# Reading an antibody interface with a Helicobacter WXG100 protein

The target is a WXG100 family type VII secretion target from Helicobacter: MAQAVINPDETEDFTNHLQRFMDDLNDMVNDLNTHFRTLGETWADPKYLEFEEVLKDLEAFLKRFDAEATEQVRWLRRKIQEAREYLGR

The starting binder is an antibody Fv: VH: QVQLVQSGAEVKKPGASVKVSCKASGYVFTVEYIHWVRQAPGQGLEWMGWIFPDDGDTNYAQKVQGRVTMTADTSTSTAYMDLRSLRSDDTAVYYCARSRKTHAMQVWGQGTTVTVSS VL: DIVMTQTPLSLSVTPGQPASISCKSSQSLVDDKGNTDLYWYLQKPGQPPQLLIYEWSFRASGVPDRFSGSGSGTDFTLKISRVEAEDVGIYYCMQLVQTPYTFGQGTKVEIK

Here is the predicted structure of the unmutated complex.
């Protein structure tokens, strides 16, 4: 009768891991941007502007990824809650 | 690991303005919101609004709409809350807090006491 | 505005005993995608608030498992299975369904 019910503890572990991954990734990119801006105070080369555009593209990707992954995380959390209510825990 | 450090206590007279700062340790970035929440002495928490520093978008609680301006300077990782036309009932501790898209406020500043008195 | 009503407003508990705090909202906290945006915060004496429970039932990082959240729709409960001295403070529920975001009045928990 209770077929295809997710394992709530394993699913929560993955969900928490995904959340930490998203937070860490964002932090690492922001740290890179900070150091890149510092480099730009002394680096007078057109290559700097080219790499600046690469980092802007990365930020745009991260915004999209964060939005989509957040929706998945919220969905997974609902499924965890539903499974726990079904299992009585 | 991110900390939010707020500016020091302020004493103001009615009708004045106050600008409280909130500096993120290392960065203010593209997917985070900065909320402002205040707490009058002996009272509960009151949400005042948020700013999205990436594009400067804001959302103010209606109670403070028209008197508050929230801004951010991403180059210094600092958010600001400017409250004008101060009244004695604006006396409170003002907190900044960081959230991601879900708006759960996970990281809070230490608070800034603003006292409005004659 | 969504009104959040907490009961009791004050709670005095013998150490090691359970505590239960009720939070009721004036309208459903379930959004159009089925998420329930109810959160619990603890404000310890002299400190800023800290997130305790998110999305009504998930403990924030570092929160002991003696804390648990339950409920649905408009009725929510925070339980502390065994109250310890470090649990003293004011507990707030908060809704994040629609602006203005609103808190309950707070429940002060003390050790007697």
């Amino acid at each position: 009768m209770a077929q295809a019910v997710i394992n709530p503890d394993e699913t929560e572990d993955f969900t928490n891991h995904l959340q930490r991954f998203m937070d860490d990734l964002n932090d690492m990119v922001n740290d890179l941007n900070t150091h890149f801006r510092t480099l730009g105070e002394t680096w007078a080369d057109p290559k700097y502007l080219e790499f600046e555009e690469v980092l802007k593209d990365l930020e745009a990707f991260l915004k999209r990824f964060d939005a989509e992954a957040t929706e998945q995380v919220r969905w997974l959390r609902r499924k965890i809650q539903e499974a726990r209510e079904y299992l009585g825990r | 690991q991110v900390q939010l450090v707020q500016s020091g206590a302020e004493v103001k007279k009615p009708g004045a303005s106050v600008k409280v700062s909130c500096k993120a340790s290392g960065y203010v970035f593209t997917v985070e919101y900065i909320h402002w929440v205040r707490q009058a002495p002996g009272q509960g928490l009151e949400w005042m609004g948020w700013i999205f520093p990436d594009d400067g978008d804001t959302n103010y609680a209606q109670k403070v709409q028209g008197r508050v301006t929230m801004t951010a300077d991403t180059s210094t990782s600092t958010a600001y809350m400017d409250l004008r036309s101060l009244r004695s009932d604006d006396t409170a501790v003002y907190y900044c807090a960081r959230s991601r898209k879900t708006h759960a406020m996970q990281v809070w500043g230490q608070g800034t006491t603003v006292t409005v008195s004659s | 505005d969504i009104v959040m009503t907490q009961t009791p407003l004050s709670l005095s508990v013998t150490p090691g005993q359970p505590a239960s705090i009720s939070c009721k909202s004036s309208q459903s906290l379930v959004d159009d995608k089925g998420n329930t945006d109810l959160y619990w915060y603890l404000q310890k004496p002299g400190q800023p608030p800290q997130l305790l429970i998110y999305e009504w039932s998930f403990r924030a990082s570092g929160v002991p498992d003696r804390f648990s959240g339950s409920g649905s729709g408009t009725d929510f409960t925070l339980k502390i299975s065994r109250v310890e001295a470090e649990d003293v403070g004011i507990y707030y529920c908060m809704q994040l369904v629609q602006t203005p975001y609103t808190f309950g009045q707070g429940t002060k928990v003390e050790i007697k």

The site is helical. The heavy chain meets target D23, N30, K63 and D66, while the light chain faces a basic stretch formed by target R74, R77 and R78, with Q81 alongside. Residues are numbered sequentially along each chain, not by an antibody scheme.

All structures here are predicted, and every change in binding is a computer model's assessment of them, not a measurement. Each step mutates the incumbent, the best design so far, and is compared with it.

## The CDR-H3, CDR-L1 and CDR-L2 loops

Problem 1. What does heavy-chain R100H + light-chain K33D, in CDR-H3 and CDR-L1, do to binding?

Solution. Predicted binding is about the same, and the starting design remains the incumbent. Heavy-chain R100 forms salt bridges with target D23 and D66, whereas histidine only hydrogen-bonds to D66. Light-chain K33D keeps a backbone hydrogen bond to target R78 but turns a salt bridge with E71 into a meeting of like charges. New contacts elsewhere, including a salt bridge from light-chain D31 to target R74, may offset these losses.

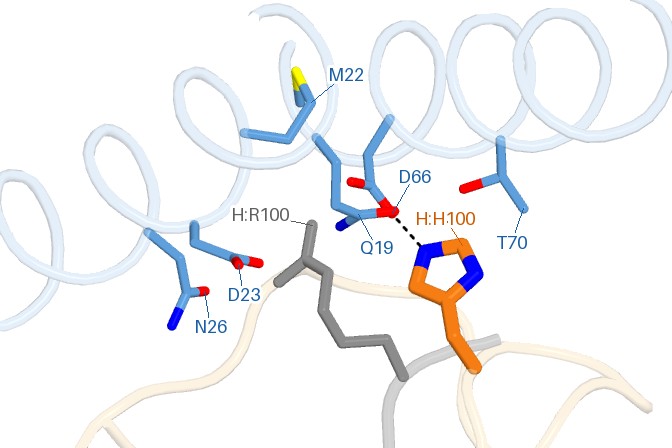
Heavy-chain R100H, with the old side chain gray, the new one orange and target residues, including D23 and D66, blue. Only one of the repeated predictions is pictured each time, with dashes for its possible hydrogen bonds; the text goes by what most predictions agree on, which may be fewer bonds.

Problem 2. How does light-chain W56L + F58D fare in CDR-L2?

Solution. Predicted binding is far weaker. In the incumbent, light-chain W56 rests against target Q81, and F58 nestles among target E12, R77, I80 and Q81. The variant cannot be placed reliably, so its contacts are unknown. Losing aromatic surface is a plausible cause, but this step does not separate the mutations.

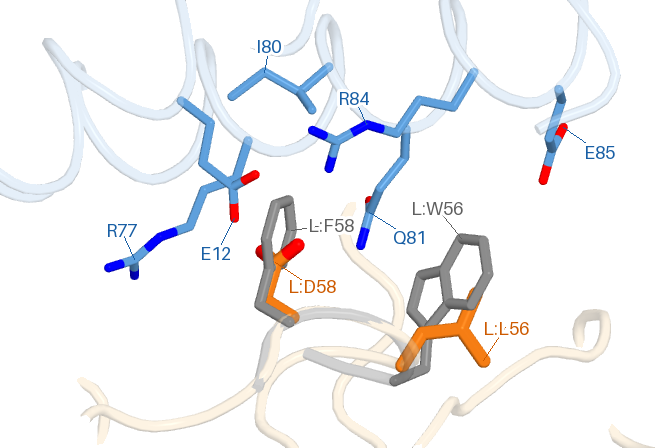
Light-chain W56L + F58D near target E12, R77, I80 and Q81.

Problem 3. What follows from heavy-chain R100H + K101G in CDR-H3?

Solution. The pair is predicted to impair binding. Histidine again trades two salt bridges for a hydrogen bond to target D66. Heavy-chain K101 grazes target A67 and T70, while glycine grazes only T70. Removing two positive charges near acidic residues, or loosening the loop, could be responsible.

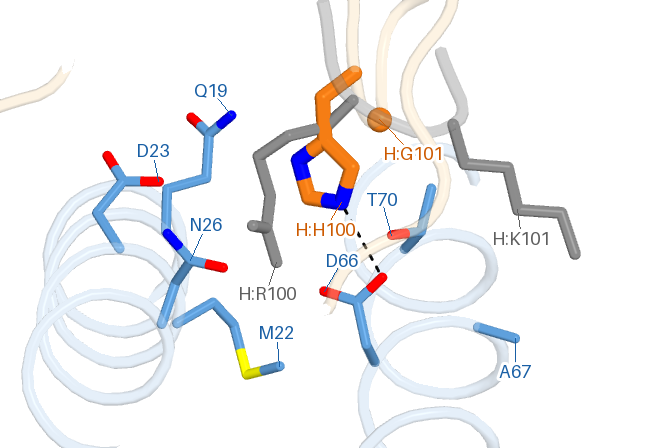
Heavy-chain R100H + K101G near target D23, D66, A67 and T70.

Problem 4. What happens with light-chain F58L alone?

Solution. Predicted binding is much weaker, and no dependable bound arrangement emerges. Leucine is still hydrophobic, which suggests that the phenylalanine ring's size and flat shape matter for spanning target E12, R77, I80 and Q81.

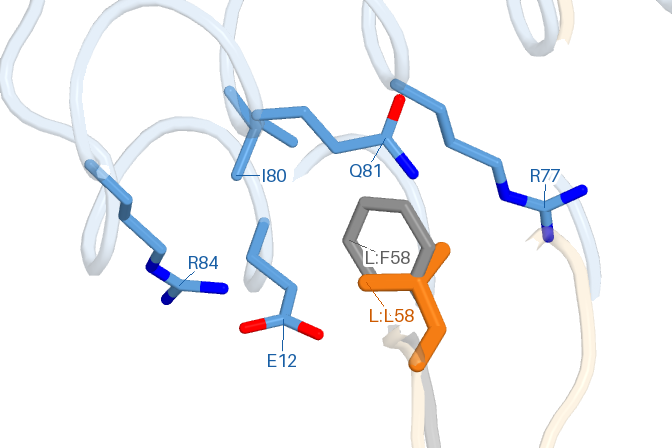
Light-chain F58L beside target E12, R77, I80 and Q81.

## Polar positions in CDR-H2 and the light chain

Problem 5. How does the design respond to heavy-chain D54V in CDR-H2?

Solution. The mutation is predicted to impair binding severely. Heavy-chain D54 forms a salt bridge with target K63, which valine cannot do. The variant's position on the target is uncertain, but a reasonable inference is that K63 needs an acidic partner nearby.

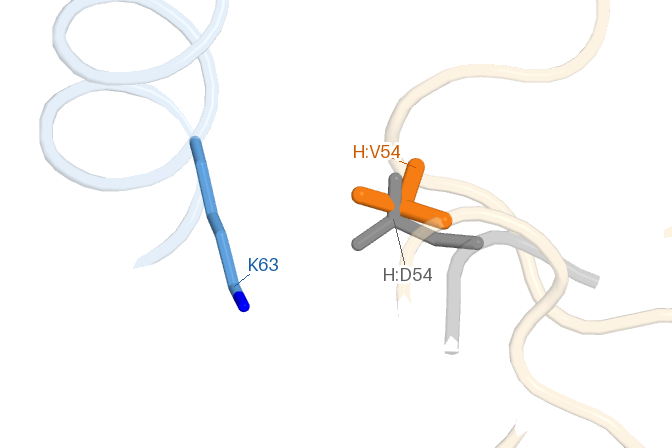
Heavy-chain D54V with target K63.

Problem 6. What is the effect of light-chain N35E + S57N, in CDR-L1 and CDR-L2?

Solution. Predicted binding falls sharply. Light-chain N35 lies against target R74 and hydrogen-bonds to R78, while light-chain S57 hydrogen-bonds to target Q81. Glutamate might seem suited to arginines, but both replacements are larger and may disturb a close fit. Without a trustworthy structure or separate variants, neither can be singled out.

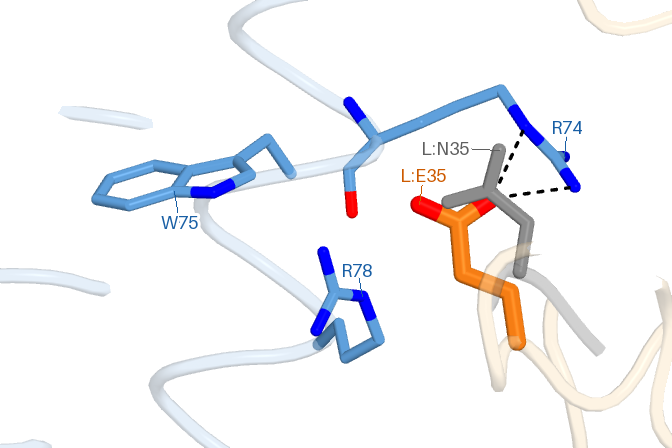
Light-chain N35E near target R74, W75 and R78.

Problem 7. In the same two loops, how does light-chain K33W + E55S compare with the incumbent?

Solution. Its predicted binding is far weaker, with no convincing docked structure. Light-chain K33 pairs with target E71, and light-chain E55 with target R74 and R77. The mutations remove both charges and add a bulky ring, and either the lost pairing or the bulk could contribute.

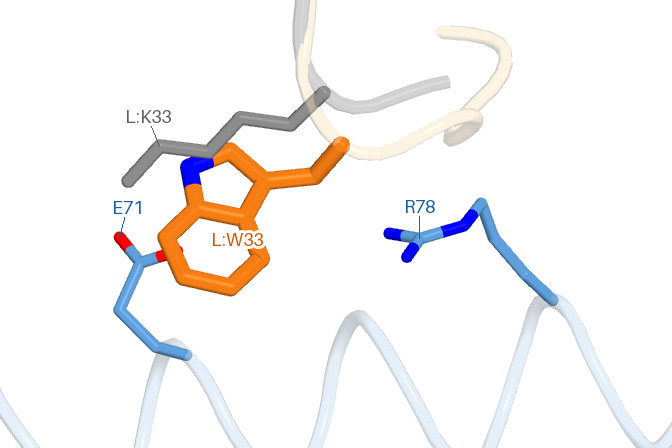
Light-chain K33W beside target E71 and R78.

Problem 8. What about light-chain E55W on its own?

Solution. It is predicted to impair binding greatly. The glutamate bridges target R74 and R77 and has a backbone hydrogen bond to Q81, while the variant has no reliable placement. Tryptophan may crowd this spot, although the step cannot distinguish added bulk from lost charge.

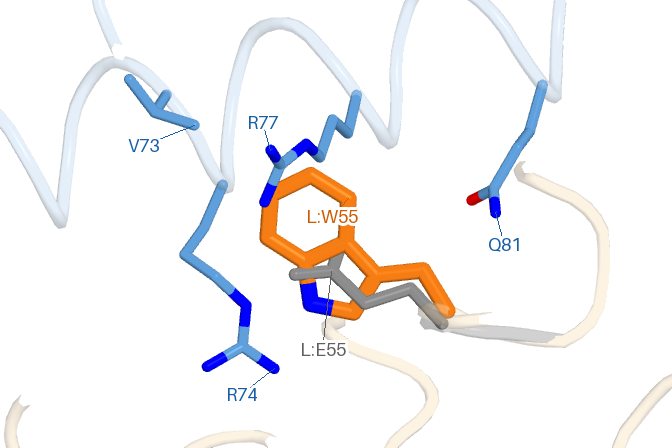
Light-chain E55W among target V73, R74, R77 and Q81.

## Across the heavy-chain loops

Problem 9. What does heavy-chain E32L do in CDR-H1?

Solution. Predicted binding is far stronger, and this variant becomes the incumbent. The glutamate has no consistent target contact, and leucine only brushes target N26 and D66. Nearby, heavy-chain V28 gains packing against target N26 and V29 and a backbone hydrogen bond to N26, though light-chain E55 loses its packing against target R74. Removing a negative charge near D66 may let the loop settle closer.

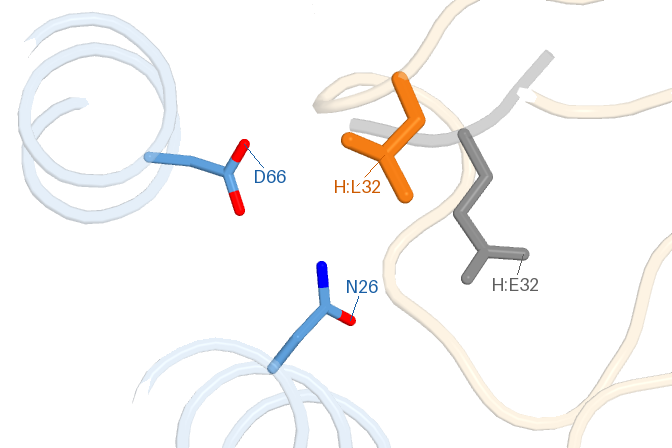
Heavy-chain E32L with target N26 and D66.

Problem 10. With E32L in place, how does heavy-chain H103D fare in CDR-H3?

Solution. It is predicted to improve binding and is carried forward. Histidine hydrogen-bonds to target R77, whereas aspartate only skims T70, R74 and R77. Light-chain Y54 also loses its hydrogen bond to R77. The contacts do not explain the gain, though a negative charge may suit the neighboring arginines.

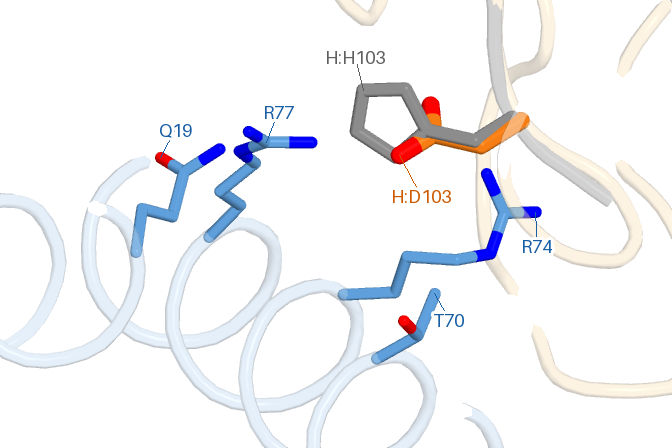
Heavy-chain H103D near target T70, R74 and R77.

Problem 11. What comes of adding heavy-chain F52D + T102G, in CDR-H2 and CDR-H3?

Solution. Predicted binding is stronger, and both mutations join the incumbent. Heavy-chain F52 leans on target K63, whereas D52 forms a salt bridge with it, replacing the one from heavy-chain D54. Glycine preserves threonine's backbone hydrogen bond to target R74. Heavy-chain T30 also gains a backbone hydrogen bond to K63, and heavy-chain R100 gains packing against target T70. Better charge placement and a less crowded loop are both plausible, and neither mutation can take sole credit.

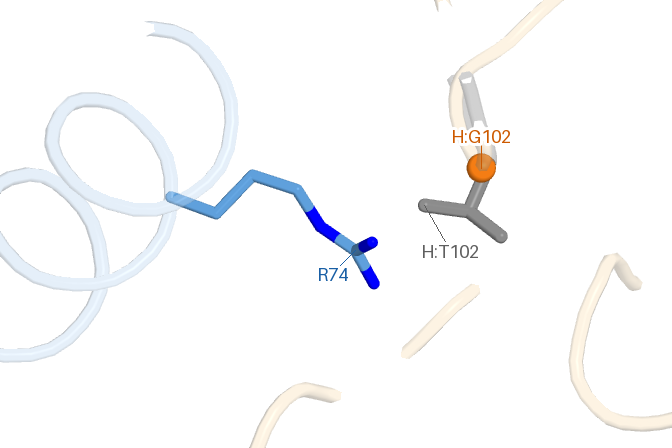
Heavy-chain T102G beside target R74.

Problem 12. How does heavy-chain Y27N + G102M, in CDR-H1 and CDR-H3, affect the design?

Solution. The pair is predicted to impair binding, so the incumbent stays. Tyrosine and asparagine both make only glancing contact with target N26 and N30, and methionine keeps the backbone hydrogen bond to target R74. Heavy-chain R100 even gains packing against target D66, so the contacts leave the decline unexplained.

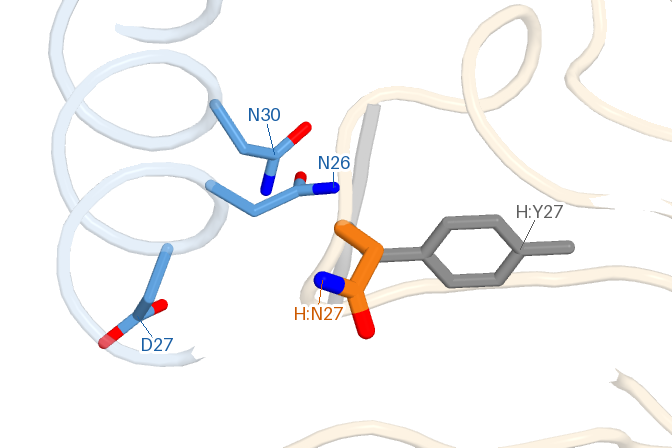
Heavy-chain Y27N near target N26, D27 and N30.

## The CDR-L2 and CDR-H1 surfaces

Problem 13. What results from light-chain W56V in CDR-L2?

Solution. Predicted binding is essentially unchanged, and the mutation is not kept. Tryptophan lies against target Q81, which valine scarcely reaches, so that packing seems dispensable here. Together with F58L, this points toward light-chain position 58 as the likelier source of the loss in step 2.

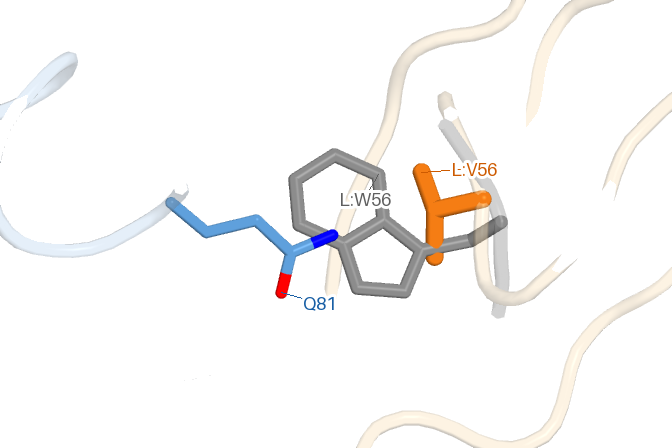
Light-chain W56V with target Q81.

Problem 14. What does heavy-chain V31Y do in CDR-H1?

Solution. Predicted binding is weaker, and valine stays. Valine fits against target L62, K63 and D66. Tyrosine shifts that packing to E59, L62 and K63 and hydrogen-bonds to the backbones of E59 and K63. However, heavy-chain V28 loses its packing against target E59 and L62, and the K63 salt bridge moves from heavy-chain D52 back to D54. The ring appears to gain contacts at its neighbors' expense.

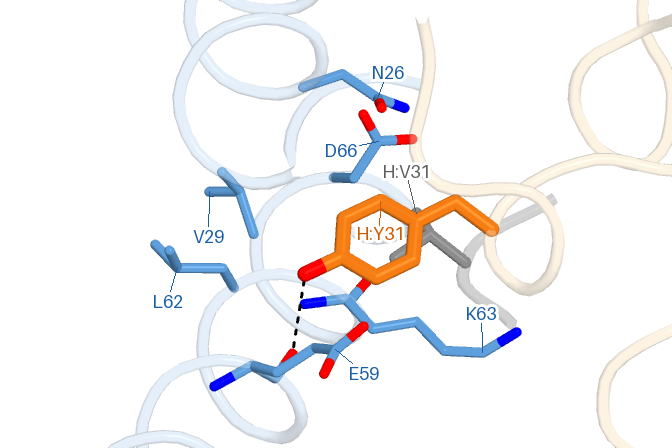
Heavy-chain V31Y among target E59, L62, K63 and D66.

Problem 15. How does light-chain E55G fare in CDR-L2?

Solution. Predicted binding is about level, so the incumbent stands. Glycine loses the salt bridges to target R74 and R77 and the packing against R77, but retains the backbone hydrogen bond to Q81. Other acidic residues, now including heavy-chain D103, may make the charge redundant. Bulk therefore looks a likelier problem for E55W, although that mutation is made in an earlier incumbent.

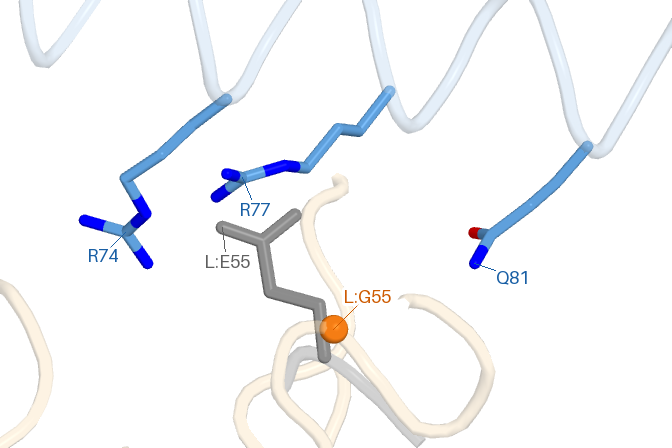
Light-chain E55G near target R74, R77 and Q81.

## The whole interface

The best design carries heavy-chain E32L + F52D + T102G + H103D and an unchanged light chain. Its interface is modelled with confidence, and its predicted binding is far stronger than that of the start.

Its sequence is: VH: QVQLVQSGAEVKKPGASVKVSCKASGYVFTVLYIHWVRQAPGQGLEWMGWIDPDDGDTNYAQKVQGRVTMTADTSTSTAYMDLRSLRSDDTAVYYCARSRKGDAMQVWGQGTTVTVSS VL: DIVMTQTPLSLSVTPGQPASISCKSSQSLVDDKGNTDLYWYLQKPGQPPQLLIYEWSFRASGVPDRFSGSGSGTDFTLKISRVEAEDVGIYYCMQLVQTPYTFGQGTKVEIK

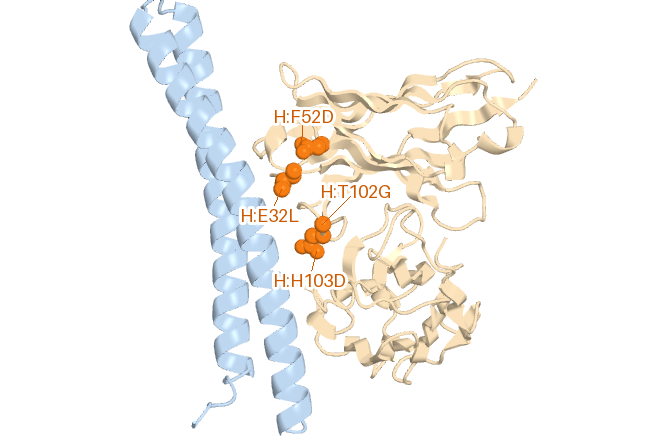
The whole complex, with the target pale blue, the binder pale orange and side chains that differ from the start as orange spheres.

On the heavy chain, the predictions favor a compact valine at 31 and an uncharged leucine at 32 near target D66, with V28 resting against the target. They favor aspartates at 52 and 54 around target K63, and another at 103 near target R74 and R77. The preferred CDR-H3 keeps R100, paired with target D23 and D66, followed by K101 and G102, although G102 and D52 are favored only as a pair.

On the light chain, the predictions favor the aromatic F58 against target E12, R77, I80 and Q81, with small polar residues retained at 35 and 57. Light-chain D31 and D37 supply acidic partners for target R74, while positions 55 and 56 each tolerate a smaller side chain in the best design.

The changes to avoid are large rings at heavy-chain 31 or light-chain 55, glutamate at heavy-chain 32, loss of the ring at light-chain 58, and leaving target K63 without an acidic partner.